Designing a minibinder against an OmpR/PhoB-type domain-containing protein from Gemmiger

Target sequence: MFDDTAATMPQTETPRDYTVGDLQLSVARHECRLHGRPVALTPTEFAILRILLEQDGAVISAEELCRRIWNDERCCGAANTISVHMRHLRRKLQDTVASPRYIRTIWGVGYKIESQ

Starting binder: PSMSPEEISDKLMEIVKKHKEEIPKENKKEIEDIDFAMTLLMEGAYTEEIAKKYGFSKRIVKAMEEAMEVLKNA

A model of the two together, with the target as the first chain:
């Protein structure tokens, strides 16, 4: 049954402002700032970052990221699609895979927000 | 003995750091490329064909070979 009761009701979750070190994300304003300066993210990059922040430090797989980003159908069919967007997102956040400030990759599992 | 995903990730990150120190700081493309190559490898998407597609340097290919050896021994 496709029902809006559980899927559309807020369950203590509201659009949020997130702060992780010098990184700030406002879901309501669709804005990202790094060191107080605006960072222009594509819709896909913003969605990746938002979803990671919503996990509150839990790991989420590239496959699950792809599923949750409804308007990027290529993610579901291409093994490296999330990797491409992750490369661009990390570059814009001045982040790296080997010395993560914001986004940590866990081999064979997925991605998470780095503990500060 | 098997390593956890976190332990494997730490070893892979150390390999990238080691090889990254050899990349001239001015070569921003190569610096970005080694991070991208490792991201591909950690998602299971790295191949020699992919390395050719993205034009990864011989240094990066060598670093990925070292990383894959760690994965074989994990």
């Amino acid at each position: 049954m496709f029902d809006d009761t559980a899927a559309t009701m807020p369950q203590t979750e509201t659009p949020r402002d997130y702060t992780v070190g010098d990184l700030q994300l406002s879901v309501a304003r669709h804005e990202c700032r790094l060191h107080g300066r605006p960072v222009a993210l594509t819709p896909t990059e913003f969605a990746i970052l938002r979803i990671l922040l919503e996990q509150d430090g839990a790991v989420i797989s590239a496959e699950e990221l792809c599923r949750r980003i409804w308007n990027d159908e290529r993610c579901c069919g291409a093994a490296n699609t999330i990797s491409v967007h992750m490369r661009h997102l990390r570059r814009k956040l001045q982040d790296t895979v080997a010395s993560p400030r914001y986004i940590r990759t866990i081999w064979g599992v997925g991605y998470k927000i780095e503990s500060q | 003995p098997s390593m956890s995903p976190e332990e494997i990730s730490d070893k892979l990150m150390e390999i990238v750091k080691k090889h990254k120190e050899e990349i001239p700081k001015e070569n921003k493309k190569e610096i970005e490329d080694i991070d991208f190559a490792m991201t591909l490898l950690m998602e299971g998407a790295y191949t020699e064909e992919i390395a050719k597609k993205y034009g990864f340097s011989k240094r990066i290919v060598k670093a990925m070979e070292e990383a894959m050896e760690v994965l074989k021994n994990a």

All structures and changes in binding described here are computed predictions, not measurements.

Problem: What happens when the starting binder takes two swaps, D to E at position 33 and L to I at position 71?

Solution: The predicted effect is positive, and this mutant becomes the template, the best design so far. E33 just reaches target R87, which D33 did not, and binder E32 gains a salt bridge to that arginine. I71 rests against target W107 as L71 did. Better charge pairing may help, but neither swap is tested alone.

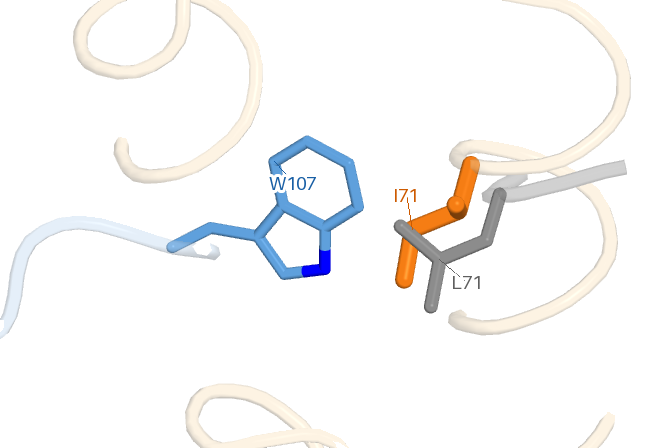
L to I at position 71 beside target W107, with the old side chain gray, the new one orange and target residues blue. The close-ups each come from a single predicted structure, whose polar contacts are dashed; the description keeps to bonds found in a majority of the models.

Problem: How does the template respond to E to Q at position 33?

Solution: The predicted effect is negative. Q33 loses the light touch on target R87, and binder E32 loses its salt bridge there. Glutamine is similar in size but neutral, suggesting that the charge matters.

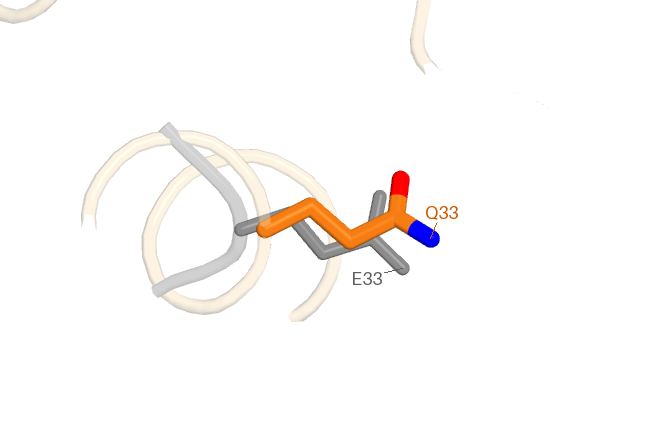
E to Q at position 33, with the old binder overlaid on the new pose and no target residue close enough to draw.

Problem: What follows from E to D at position 6 with K to F at position 17?

Solution: A large negative effect is predicted. Binder E6 and K17 lay against target I106 and A98, respectively. The mutant cannot be placed reliably on the target, so contacts cannot show which swap is responsible.

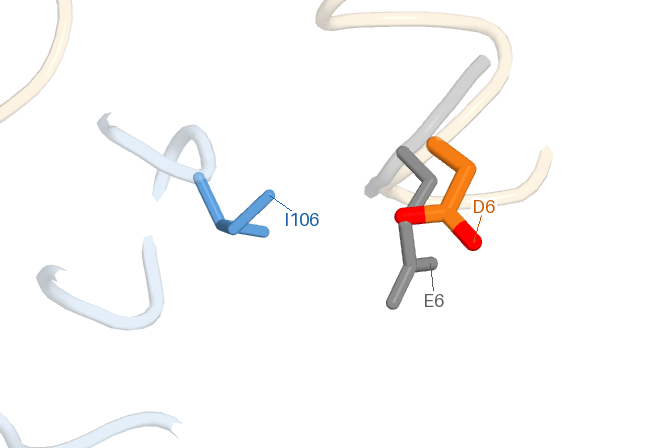
E to D at position 6 near target I106, overlaid on the template's pose.

Problem: What about F to M at position 36 with A to E at position 45?

Solution: The predicted effect is strongly negative. In the binder's second helix, F36 covered target S83, V84 and R87, whereas M36 makes no lasting contact. Loop residue 45 trades contact with target N80 for a salt bridge to R87, while binder E32 loses its own. Losing the ring may outweigh the new pairing.

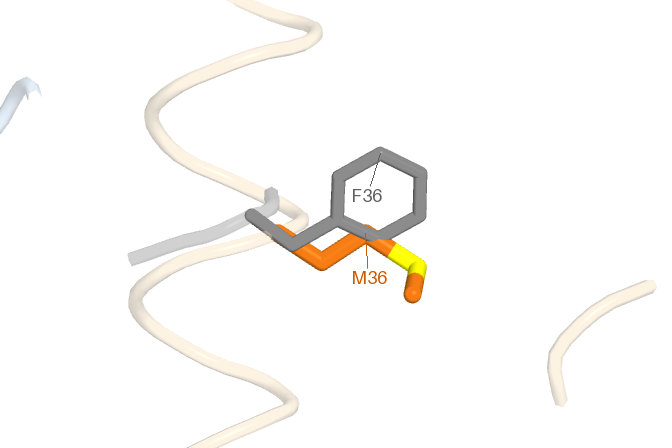
F to M at position 36, with the old binder overlaid on the new pose and no target residue close enough to draw.

Problem: How does a mutant with F to I at position 36 and E to W at position 43 fare?

Solution: Its predicted effect is strongly negative. I36 only grazes target R87. W43 lies against target A79, N80 and S83, giving up the hydrogen bonds E43 made to S83 and Y111. Either loss could be responsible.

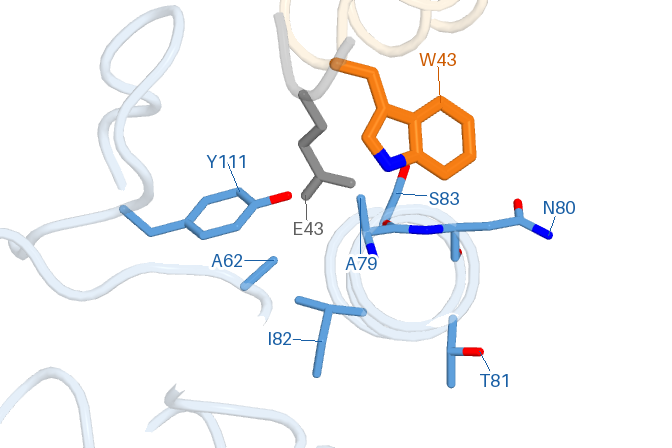
E to W at position 43 among target A79, N80, S83 and Y111.

Problem: What comes of L to F at position 40 with E to D at position 43?

Solution: The pair has a negative predicted effect. F40 adds target N80 to the S83 contact of L40. D43 keeps the hydrogen bonds to target S83 and Y111, though it fits less snugly against S83. Binder V16, E32 and D35 lose some contact, but no clear cause emerges.

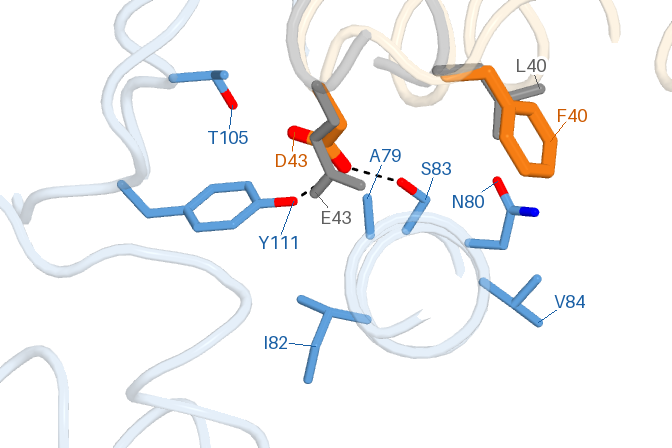
L to F at position 40 and E to D at position 43, near target N80, S83 and Y111.

Problem: What does S to M at position 9 do?

Solution: The predicted effect is strongly negative. S9, in the binder's first helix, hydrogen-bonds to the backbone of target W107, and the mutant has no dependable modelled placement. Methionine lacks the hydroxyl and is probably too long for so close an approach.

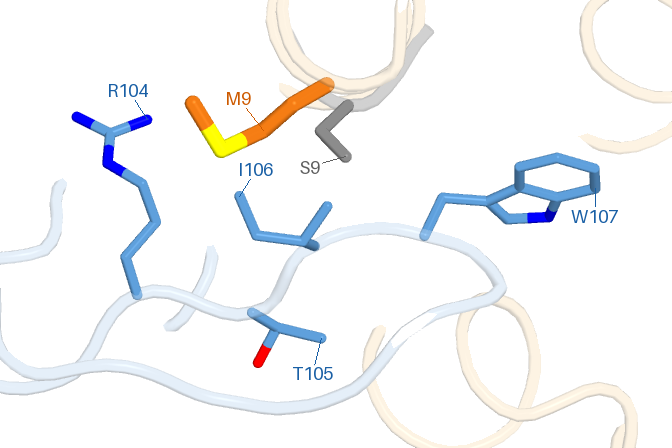
S to M at position 9 near target R104 through W107, overlaid on the template's pose.

Problem: What is the result of D to L at position 35?

Solution: The prediction is a large negative effect. L35 still sits against the target loop at T96 and V97, but cannot make the hydrogen bond from D35 to the V97 backbone. That backbone apparently needs a polar partner.

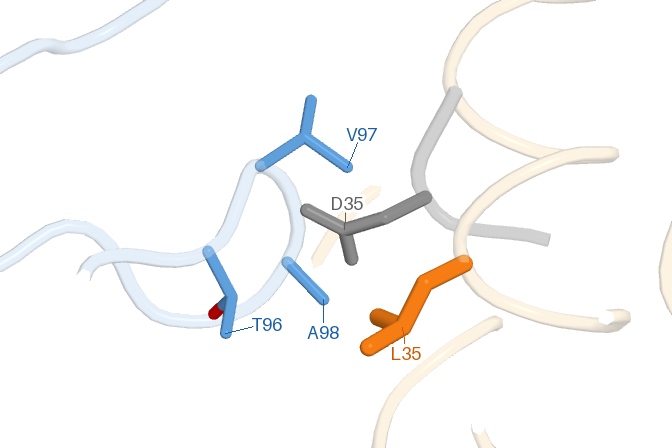
D to L at position 35 beside target T96, V97 and A98.

Problem: How does E to N at position 43 change the template?

Solution: The predicted effect is strongly positive, and this mutant is the new template. N43 keeps the hydrogen bond and close fit with target Y111 while releasing S83, and binder M13 gains contact with target V97. A compact, neutral side chain may be easier to bury here than an acid.

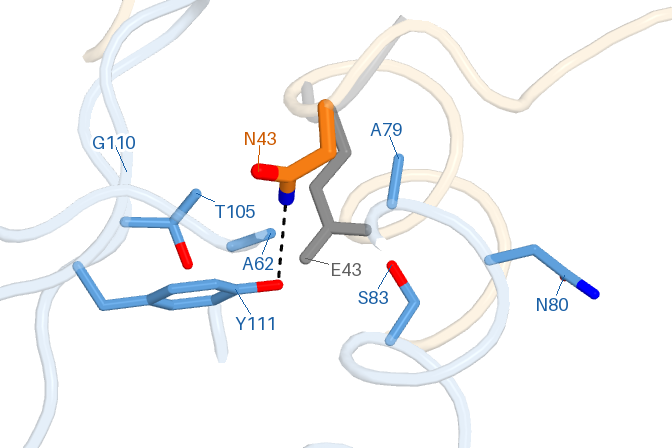
E to N at position 43 among target S83, T105, G110 and Y111.

Problem: What happens with D to E at position 35?

Solution: A negative effect is predicted. E35 keeps the contacts of D35 with target T96 and V97 and adds a hydrogen bond to the A98 backbone. The contacts do not explain the decline, though a longer side chain may cost more to hold still.

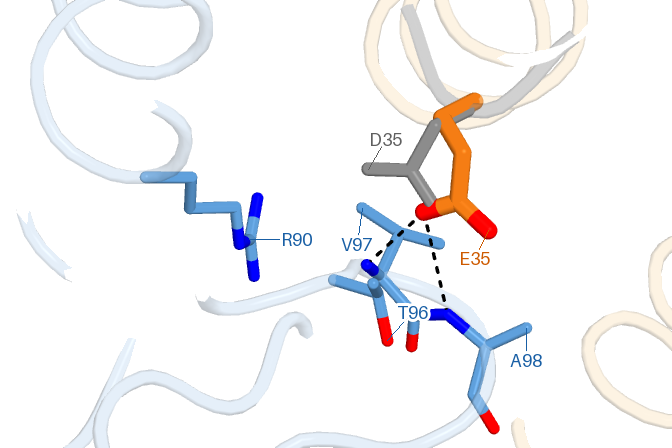
D to E at position 35 near target R90, T96, V97 and A98.

Problem: What about M to I at position 13?

Solution: The predicted effect is about neutral, so the template keeps M13. Methionine spans target V97, A98 and P100, while isoleucine meets only A98. The extra reach seems dispensable.

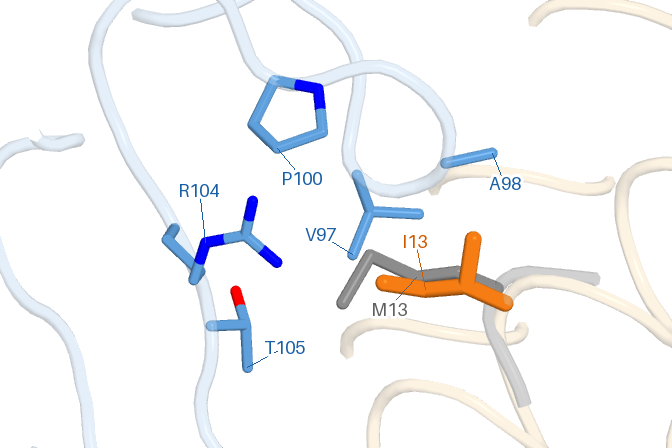
M to I at position 13 near target V97, A98 and P100.

Problem: How does N to L at position 43 compare?

Solution: Little change is predicted, and N43 stays. L43 gives up the hydrogen bond to target Y111 but nestles against T105, G110 and Y111. Nonpolar contact apparently can stand in for that bond, consistent with a preference for a modest, uncharged residue.

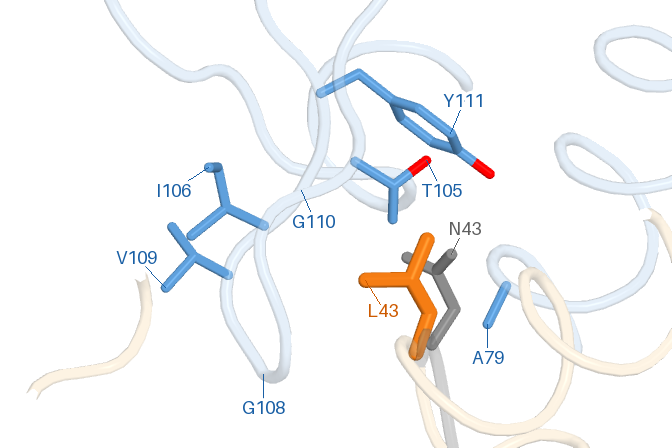
N to L at position 43 beside target T105, G110 and Y111.

Problem: What follows from F to Y at position 36 with L to Q at position 40?

Solution: The predicted effect is strongly negative. Y36 retains target R87 but leaves S83 and V84, and Q40 loses the hold L40 had on S83. Added polarity may suit this patch of target helix poorly, though the swaps cannot be judged separately.

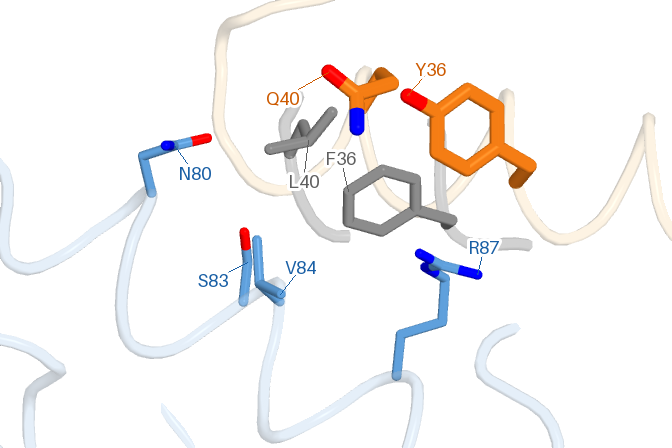
F to Y at position 36 and L to Q at position 40, near target N80, S83, V84 and R87.

Problem: What do N to Y at position 43 and Y to F at position 54 do together?

Solution: Together they have a large negative predicted effect. Y43 leaves target Y111 for S83, and F54, in the binder's third helix, loses the faint contact of Y54 with target N80 and V84. Like tryptophan, tyrosine may be too bulky at 43, but both come with a second swap.

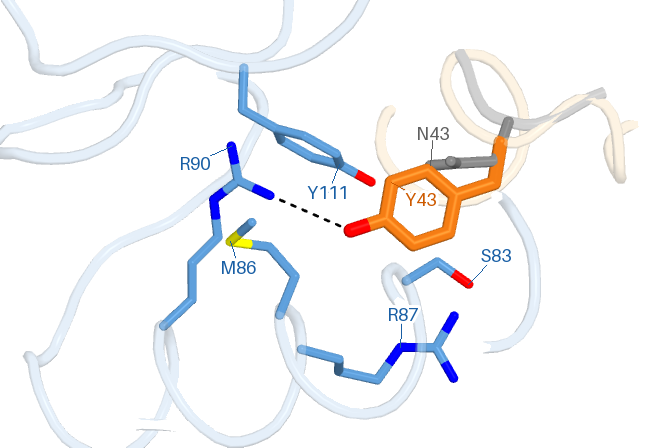
N to Y at position 43 near target S83, R87 and Y111, with the old binder overlaid on the new pose.

Problem: What is the outcome of T to D at position 39?

Solution: The predicted effect is positive, and the template takes the swap. T39 simply lay against target S83. D39 hydrogen-bonds to target S83, T105 and Y111, forms a salt bridge with R90 and rests against V97 and Y111. Hydroxyl groups and a nearby positive charge plausibly make this a good home for a carboxylate.

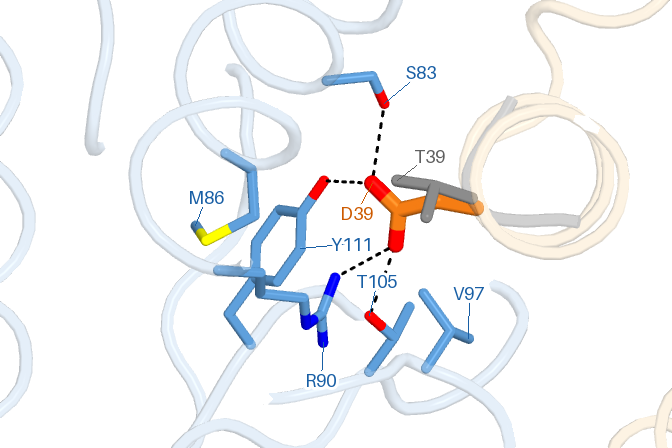
T to D at position 39 among target S83, R90, V97, T105 and Y111.

Problem: How does the template take F to K at position 36?

Solution: The effect is predicted to be strongly negative. K36 holds none of the contacts F36 made with target S83, V84 and R87, and binder E32 loses its salt bridge to R87. This lone swap shows that position 36 matters, probably because lysine both removes the flat ring and brings a like charge near the arginine.

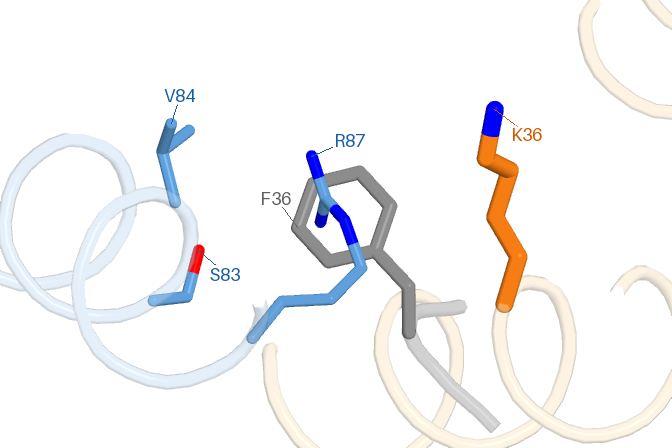
F to K at position 36 near target S83, V84 and R87.

Problem: What does P to A at position 5 do?

Solution: The predicted effect is negligible, and P5 remains. Proline, early in the binder's first helix, leans on target V109, whereas alanine only brushes I106, W107 and V109. This contact seems to contribute little.

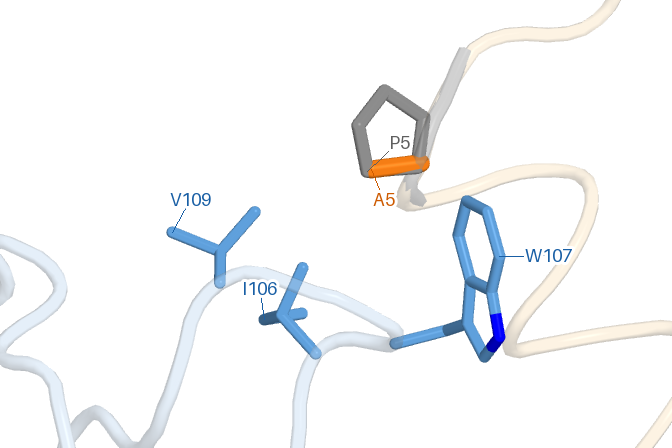
P to A at position 5 near target I106, W107 and V109.

Problem: What comes of E to D at position 6 with K to H at position 20?

Solution: The predicted effect is roughly neutral, so neither swap is kept. D6 skims target I106 as E6 did, and H20 keeps a faint contact with target A98 while losing T96. Tolerance of D6 here points to K to F at position 17 as the earlier problem, although the template has since changed.

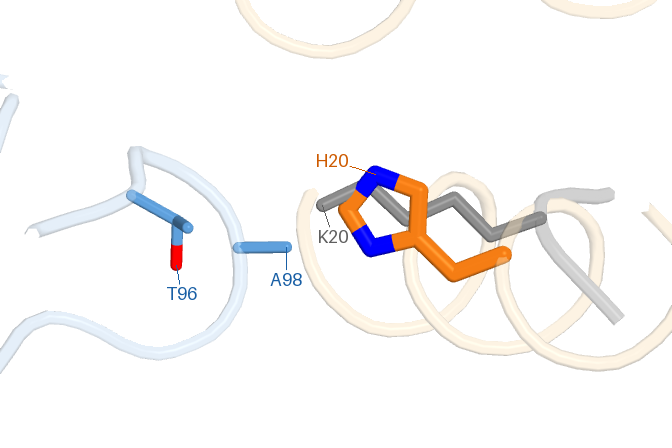
K to H at position 20 near target T96 and A98.

The best design carries D to E at position 33, T to D at position 39, E to N at position 43 and L to I at position 71. Its modelled interface is confident, and the predicted effect relative to the start is strongly positive.

Final binder: PSMSPEEISDKLMEIVKKHKEEIPKENKKEIEEIDFAMDLLMNGAYTEEIAKKYGFSKRIVKAMEEAMEVIKNA

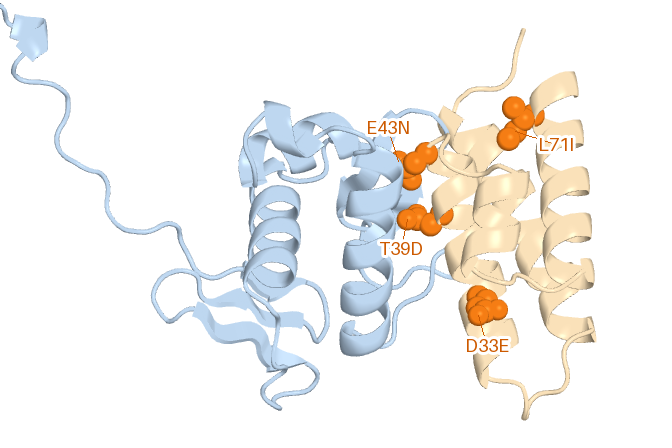
The final complex, with the target pale blue, the binder pale orange and side chains that differ from the start as orange spheres.

The predictions favor an interface carried by the binder's second helix: phenylalanine at 36 over target S83, V84 and R87, aspartate at 35 against the V97 backbone, and aspartate at 39 among S83, R90, T105 and Y111. They favor a modest, uncharged residue such as asparagine or leucine at 43 beside target Y111, glutamate at 33 near R87, and serine at 9 against the W107 backbone. Binder I8, L12, M42 and I71 surround target W107 with nonpolar side chains, though their individual importance is not established. Binder positions 5, 6, 13 and 20 tolerate the modest swaps tried.

The predictions argue against replacing binder F36, putting methionine at 9, lengthening D35 or making it nonpolar, and neutralizing E33. Large rings at binder positions 17 and 43 also look risky, on the weaker evidence of paired swaps.